# Side-chain choices in an antibody Fv against ribosomal protein uL14c

The target is large ribosomal subunit protein uL14c: MIQPQSFLNVADNTGARKLMCIRVLNSSRKQTASLGDIILGVVKEAIPNMSVKKSEIVRAVIIRTSKSTRRAKHGGMSIRFDENAAVLINKEGLPRGTRIFGPVARELRDKHFLKILSLASEVV

The starting antibody Fv is: VH: QVQLVQSGAEVKKPGASVKVSCKASGYNFTKGQMHWVRQAPGQGLEWMGRIIPYYGGTKYAPRLQDRVTMTRDTSTSTVYMELSSLRSEDTAVYYCARDSKKTRTFYWGQGTTVTVSS VL: DVVMTQSPLSLPVTLGQPASISCKSSQSVDDPYGKSYLHWFQQRPGQSPRRLIYKASNRASGVPDRFSGSGSGTDFTLKISRVEAEDVGVYYCMQVLFDPYTFGQGTRLEIK

A model of the two together, with the target as the first chain:
Amino acid sequence: MIQPQSFLNVADNTGARKLMCIRVLNSSRKQTASLGDIILGVVKEAIPNMSVKKSEIVRAVIIRTSKSTRRAKHGGMSIRFDENAAVLINKEGLPRGTRIFGPVARELRDKHFLKILSLASEVV
Amino acid sequence: QVQLVQSGAEVKKPGASVKVSCKASGYNFTKGQMHWVRQAPGQGLEWMGRIIPYYGGTKYAPRLQDRVTMTRDTSTSTVYMELSSLRSEDTAVYYCARDSKKTRTFYWGQGTTVTVSS
Amino acid sequence: DVVMTQSPLSLPVTLGQPASISCKSSQSVDDPYGKSYLHWFQQRPGQSPRRLIYKASNRASGVPDRFSGSGSGTDFTLKISRVEAEDVGVYYCMQVLFDPYTFGQGTRLEIK
Repeated sequence: MIQPQSFLNVADNTGARKLMCIRVLNSSRKQTASLGDIILGVVKEAIPNMSVKKSEIVRAVIIRTSKSTRRAKHGGMSIRFDENAAVLINKEGLPRGTRIFGPVARELRDKHFLKILSLASEVV
Repeated sequence: QVQLVQSGAEVKKPGASVKVSCKASGYNFTKGQMHWVRQAPGQGLEWMGRIIPYYGGTKYAPRLQDRVTMTRDTSTSTVYMELSSLRSEDTAVYYCARDSKKTRTFYWGQGTTVTVSS
Repeated sequence: DVVMTQSPLSLPVTLGQPASISCKSSQSVDDPYGKSYLHWFQQRPGQSPRRLIYKASNRASGVPDRFSGSGSGTDFTLKISRVEAEDVGVYYCMQVLFDPYTFGQGTRLEIK
């Protein structure tokens, strides 16, 4: 689960590389975030001279987590990834980048991130 | 079977606008992205921008962003590129190209020649 | 913008001989997972460009195996092991990692 001080890789082409979670922004009362949840984060690494800068405070949606996520629809089967990853979004929930790297978790469909899914090469 | 069929050649005067269409078939139009690339006579390729047919989101090359507009009509599986305030240097062949989500490479239309006579 | 520089710009080749085209980018076009967002296109005389190699080294469907791509980061190479008459045209590299997407200047391949 993702919580404050968790690190995530940025899986888009905005120029941000690493993100540290500051706060979970979901309407839920949980202090942790999972697939498809929105976080507020600080950019810890970025490519120089790009639109997103180191230390910028950004909104992001979690697209992959290294901890297992239970999927009741598949008989209690779980999914996990080899990393924690997020993509940057604006306040309207639109992707800030034009490319998403790697697979995107299916949970984003249930959370209405269809525009992000439209950029993904694979949804798992 | 993927086909991108573009509208016919155009001759325009400086200061006018042109709107080129690109009709897609043979795949799910709402998947992926559609790009516009132009090629001036004897010159290389220049990326102009792209549109995401699913929701209409656009991104334009900075050199052109004040003059280019891209739209789409999902009911006819057609994208449009409009370039305003035409100059003689806008004379080029204009291509639409589909960005396959898996390979991220382009499938190209046949091209539309736009001539801006000065 | 990411500048893509091809060399040579003109490449006369004898039929059946190998050809090699270089493409260098002004910054890395690899994503954080090591995939190179570098494509090669072929434009035959009077035709639209067509796909050749995607993500540096993958041949597109219908492309003969005499075409191969290699490289990563900032340095990429397209090779044709044995040039045939149908290979005449202009070859472009393109980066699709950063906006705006940018092309190399093109390499004109001709049979001498």

The site centers on a target loop bearing Thr98, Arg99 and Phe101. The heavy chain also covers a helical stretch from target Leu114 to Leu119, while the light chain reaches target Asn13, Ile47, Met50, Arg64 and Glu83. Numbering runs sequentially along each chain and follows no antibody scheme. All structures and binding effects here are computed, so experiments might show otherwise.

## 1. Heavy-chain Q33H/Y55F

The predicted effect of heavy-chain Q33H/Y55F on binding is neutral. In CDR-H1, Gln33 hydrogen-bonds to the backbone of target Thr98, whereas histidine only grazes target Ser118 and Leu119. In CDR-H2, Phe55 keeps tyrosine's contact with target Lys115 and adds Leu114, but heavy-chain Ile52 and Lys101 lose packing. Gains and losses may cancel, and the start remains the working design.

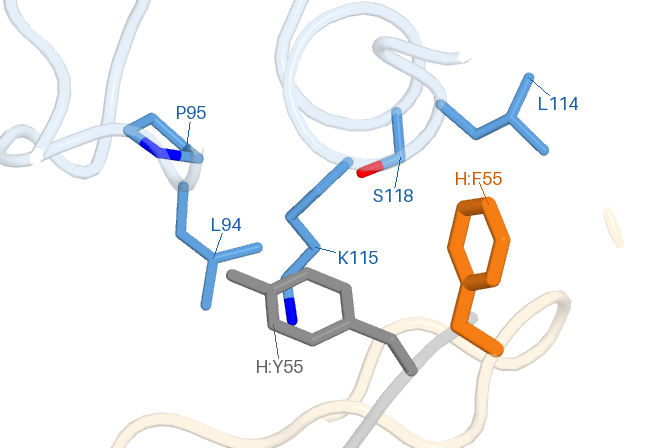
Heavy-chain Y55F, with the old side chain gray, the new one orange, and target residues including Leu114 and Lys115 blue. Dashes in these pictures mark polar contacts in a single prediction; the text goes by what most predictions agree on, which may be fewer bonds.

## 2. Heavy-chain Y55L / light-chain F98M

Where heavy-chain Y55L and light-chain F98M are made, predicted affinity slips. Leu55 still rests against target Lys115. In CDR-L3, Phe98 spans target Ile47 and Met50, but methionine reaches only Met50. Poorer coverage of this hydrophobic patch is a plausible cost, although either substitution could be responsible. Neither is kept.

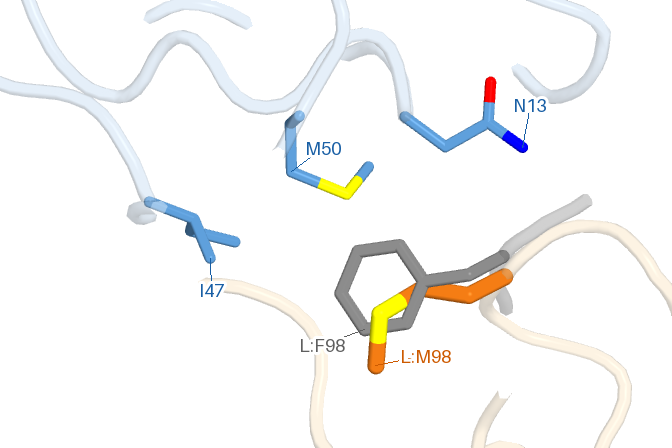
Light-chain F98M beside target Asn13, Ile47 and Met50.

## 3. Light-chain D99K

The modelled grip of the light-chain D99K variant loosens sharply, and it is dropped. Asp99 of CDR-L3 only brushes target Thr98, and the variant cannot be placed reliably, so contacts offer no explanation. Reversing the charge may create repulsion at a site containing target Arg99.

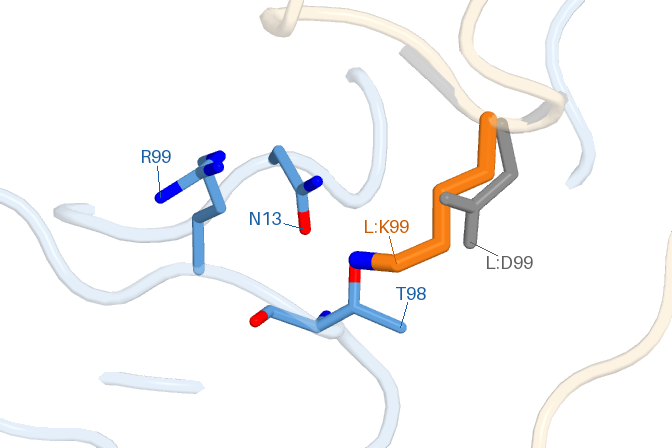
Light-chain D99K, laid onto the earlier design's pose, with target Asn13, Thr98 and Arg99.

## 4. Heavy-chain K31D / light-chain F98W

On this prediction, heavy-chain K31D with light-chain F98W would make binding stronger. The larger indole retains target Ile47 and Met50 and extends to Asn13. Heavy-chain position 31 makes no lasting contact with either side chain, though an acid could suit this basic target at a distance. The contributions cannot be separated. Heavy-chain Lys101 loses its hydrogen bond to target Ala120, yet this candidate becomes the working design.

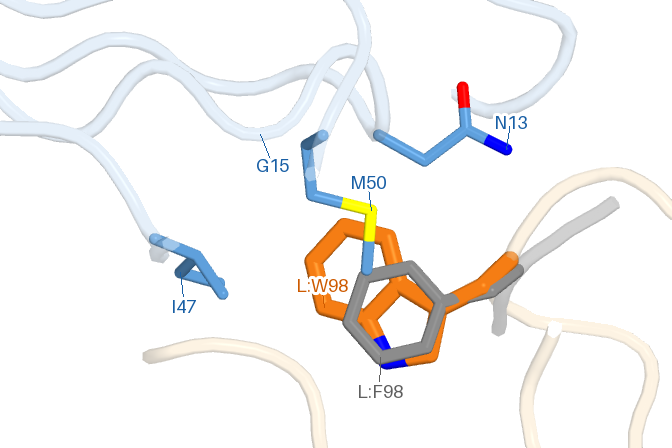
Light-chain F98W with target Asn13, Gly15, Ile47 and Met50.

## 5. Heavy-chain Y55V / light-chain V96S

With heavy-chain Y55V and light-chain V96S, computed affinity is greatly diminished versus the working design. Val55 still meets target Lys115. Ser96 keeps the backbone hydrogen bond to target Arg99 but lacks valine's packing there. Elsewhere, heavy-chain Asp99 loses its salt bridge to that arginine, and light-chain Tyr33 and Tyr37 lose some packing. These losses probably outweigh new hydrogen bonds from CDR-H3 to the target helix. The pair is discarded.

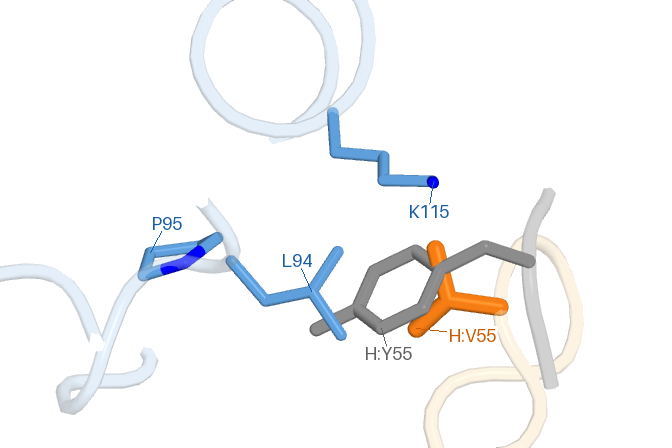
Heavy-chain Y55V near target Leu94, Pro95 and Lys115.

## 6. Heavy-chain R104F / light-chain W98F

The binder bearing heavy-chain R104F and light-chain W98F is predicted to outperform the working design, and replaces it. In CDR-H3, Arg104 has no persistent contact, whereas Phe104 lies against target Arg99. Exchanging a like charge for a ring that can accommodate a guanidinium group is a plausible benefit, though it is not tested alone. Light-chain position 98 returns to phenylalanine, giving up target Asn13, and heavy-chain Gly32 gains a backbone hydrogen bond with target Ser118.

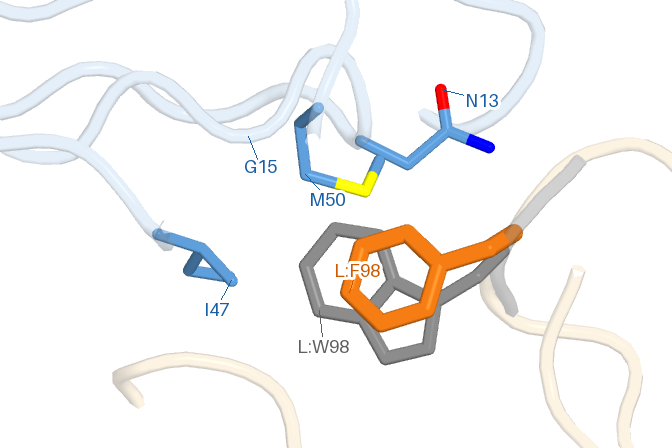
Light-chain W98F with target Asn13, Gly15, Ile47 and Met50.

## 7. Heavy-chain K101L / light-chain D31V

Evaluated for binding, heavy-chain K101L with light-chain D31V is predicted to be strongly unfavorable. Lys101 of CDR-H3 hydrogen-bonds to the backbone of target Leu117 and Ala120, at a helix end where exposed carbonyls should welcome a positive charge. Leucine touches target Arg99 and Leu119, but its side chain cannot donate such bonds. Light-chain Val31 contacts target Phe101 as aspartate does. The lost bonds are the likelier cause, though removing the acid may also matter. Neither substitution is kept.

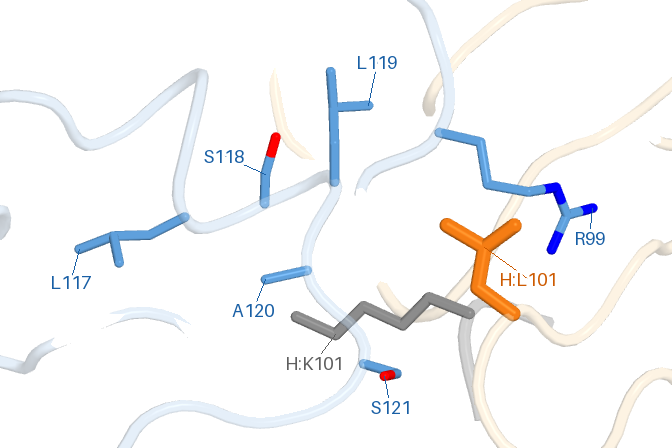
Heavy-chain K101L with target Arg99 and Leu117 through Ser121.

## 8. Heavy-chain Y55F / light-chain V96L

Where heavy-chain Y55F and light-chain V96L are made, expected affinity is preserved. Phe55 keeps target Lys115 but loses Leu94 and Pro95, which tyrosine now reaches. Leu96 retains the backbone bond to target Arg99 without valine's packing. Neither the tyrosine hydroxyl nor valine's shape seems essential, and the working design stands.

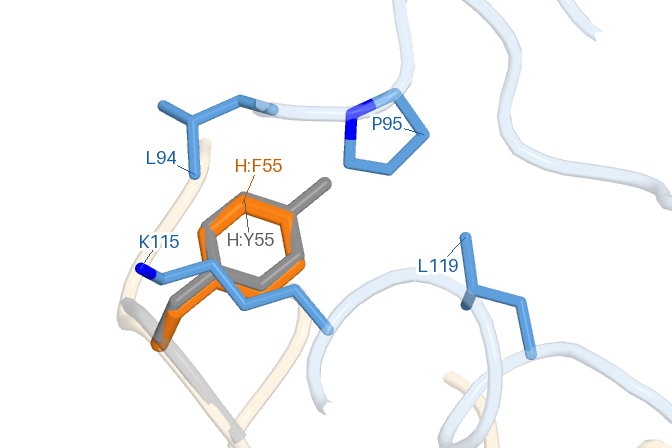
Heavy-chain Y55F among target Leu94, Pro95, Lys115 and Leu119.

## 9. Light-chain D31E

The predicted grip of the light-chain D31E variant loosens. Both acids sit against target Phe101, while heavy-chain Tyr55 loses target Pro95 and heavy-chain Lys101 gains a bond to target Ser118. These shifts do not clearly explain the result. Since charge is unchanged, the longer side chain may fit CDR-L1 less well. Aspartate stays.

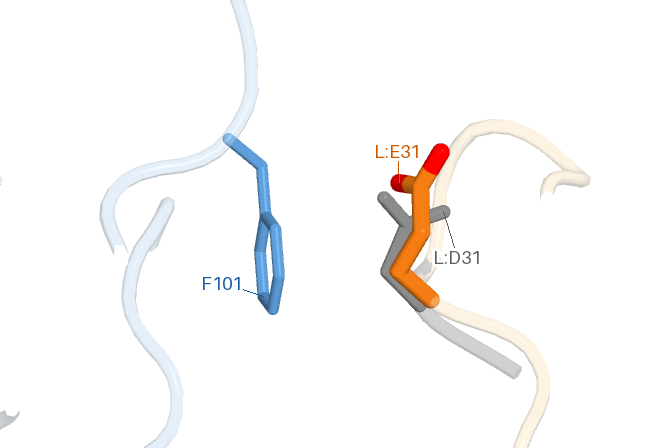
Light-chain D31E beside target Phe101.

## 10. Light-chain V96A

On this prediction, light-chain V96A would leave binding about the same. Alanine gives up packing against target Arg99 but keeps the hydrogen bond, which comes from the binder's main chain. This lone substitution suggests that valine's packing contributes little. The working design is unchanged.

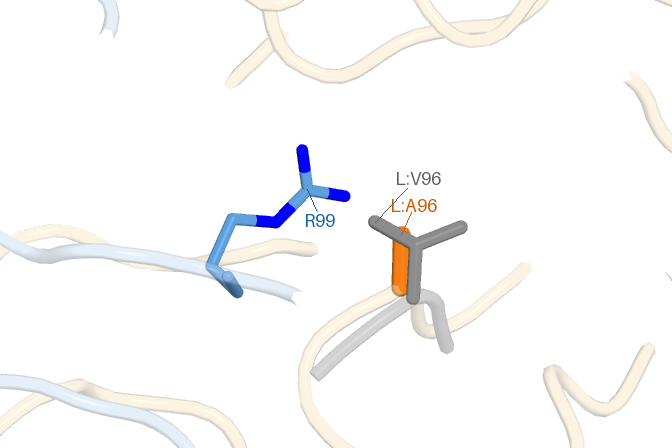
Light-chain V96A beside target Arg99.

## 11. Heavy-chain Y54L / light-chain Y101F

With heavy-chain Y54L and light-chain Y101F, modelled affinity is retained. Leu54 still covers target Lys115 and Ser118 but no longer reaches Leu114. Light-chain Phe101, lacking the hydroxyl, trades a hydrogen bond to target Arg99 for packing against it. Nonpolar contact appears adequate at both positions, but the pair is not adopted.

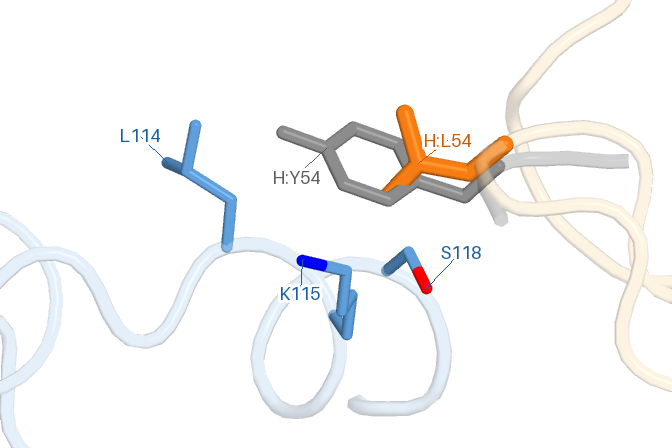
Heavy-chain Y54L with target Leu114, Lys115 and Ser118.

## 12. Heavy-chain K102D

The binder bearing heavy-chain K102D is expected to perform like the working design. Lys102 lies against target Ser121 and bonds to its backbone, whereas aspartate hardly reaches it. Tolerance of a charge reversal suggests a peripheral contact that water can replace. Lysine stays.

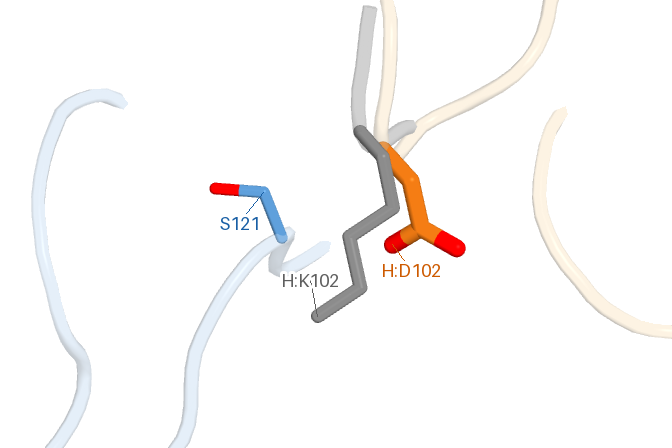
Heavy-chain K102D beside target Ser121.

## 13. Light-chain Y33H

The computed verdict on light-chain Y33H is unfavorable for binding. Tyr33 of CDR-L1 hydrogen-bonds to target Arg64 and Glu83 while resting against Glu83 and Phe101. Histidine merely skims target Glu83, Phe101 and Gly102, probably because it is too short to reach the hydroxyl's partners. Tyrosine is kept.

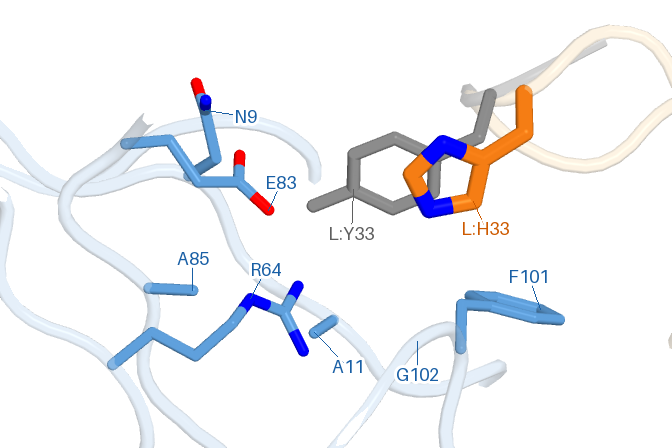
Light-chain Y33H with target residues including Arg64, Glu83 and Phe101.

## 14. Light-chain V96N

Where light-chain V96N is made, predicted affinity climbs, and Asn96 joins the working design. It keeps the backbone bond to target Arg99 and loses valine's packing. Serine, leucine and alanine show the same pattern in candidates that do not improve, so the contacts leave this gain unexplained.

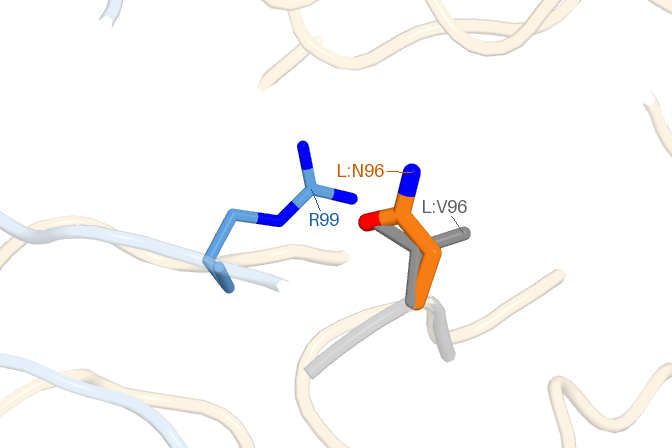
Light-chain V96N beside target Arg99.

## 15. Heavy-chain D99N / light-chain Y33L

With heavy-chain D99N and light-chain Y33L, predicted affinity is greatly diminished. No dependable bound arrangement emerges, so any explanation rests on the old contacts. Asparagine lacks the charge for a salt bridge to target Arg99, and leucine cannot reproduce tyrosine's hydrogen bonds to target Arg64 and Glu83. Either loss could dominate, and both substitutions are rejected.

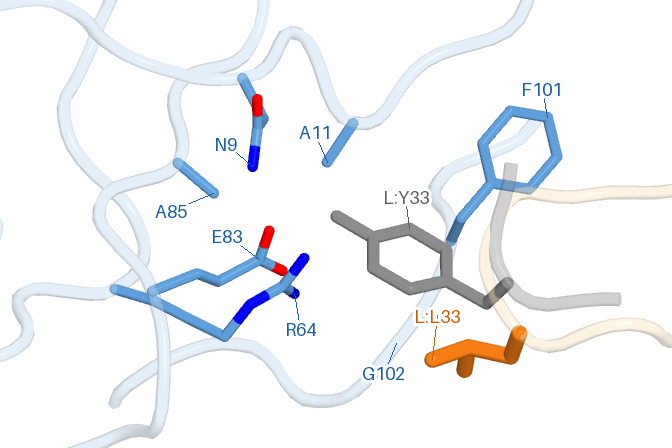
Light-chain Y33L with target residues including Arg64, Glu83 and Phe101.

## The resulting design

Candidate 14 is the best overall, carrying heavy-chain K31D/R104F and light-chain V96N, and is predicted to bind far better than the start.

Its sequence is: VH: QVQLVQSGAEVKKPGASVKVSCKASGYNFTDGQMHWVRQAPGQGLEWMGRIIPYYGGTKYAPRLQDRVTMTRDTSTSTVYMELSSLRSEDTAVYYCARDSKKTFTFYWGQGTTVTVSS VL: DVVMTQSPLSLPVTLGQPASISCKSSQSVDDPYGKSYLHWFQQRPGQSPRRLIYKASNRASGVPDRFSGSGSGTDFTLKISRVEAEDVGVYYCMQNLFDPYTFGQGTRLEIK

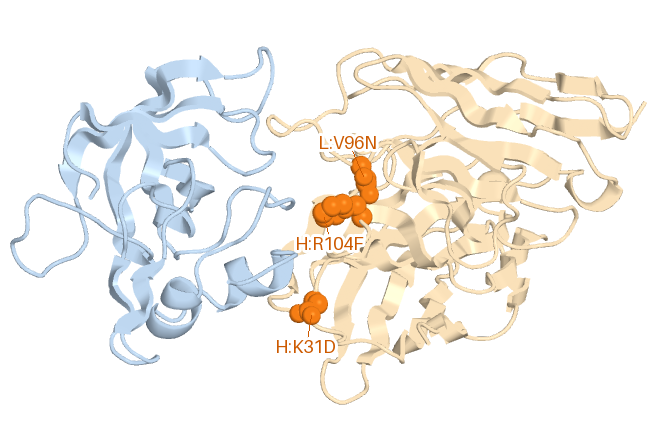
The final complex, with the target pale blue, the binder pale orange, and side chains that differ from the start as orange spheres.

## What this target wants

The predictions favor surrounding target Arg99 with an acid at heavy-chain 99 and aromatic rings at heavy-chain 104 and light-chain 37 and 101. Light-chain 96 adds a backbone hydrogen bond, with asparagine the best residue tried. Around target Phe101, they favor light-chain Asp31 and Tyr33, the latter also bonding to target Arg64 and Glu83.

On evidence from paired substitutions, the target helix appears to prefer lysine at heavy-chain 101 and an aromatic ring at heavy-chain 55, while target Ile47 and Met50 suit an aromatic residue at light-chain 98. Heavy-chain 54 and 102 look more permissive.

The predictions argue against lysine at light-chain 99, a longer acid at light-chain 31 and a shorter side chain at light-chain 33. Less certainly, they also disfavor removing the charge from heavy-chain Asp99 or Lys101.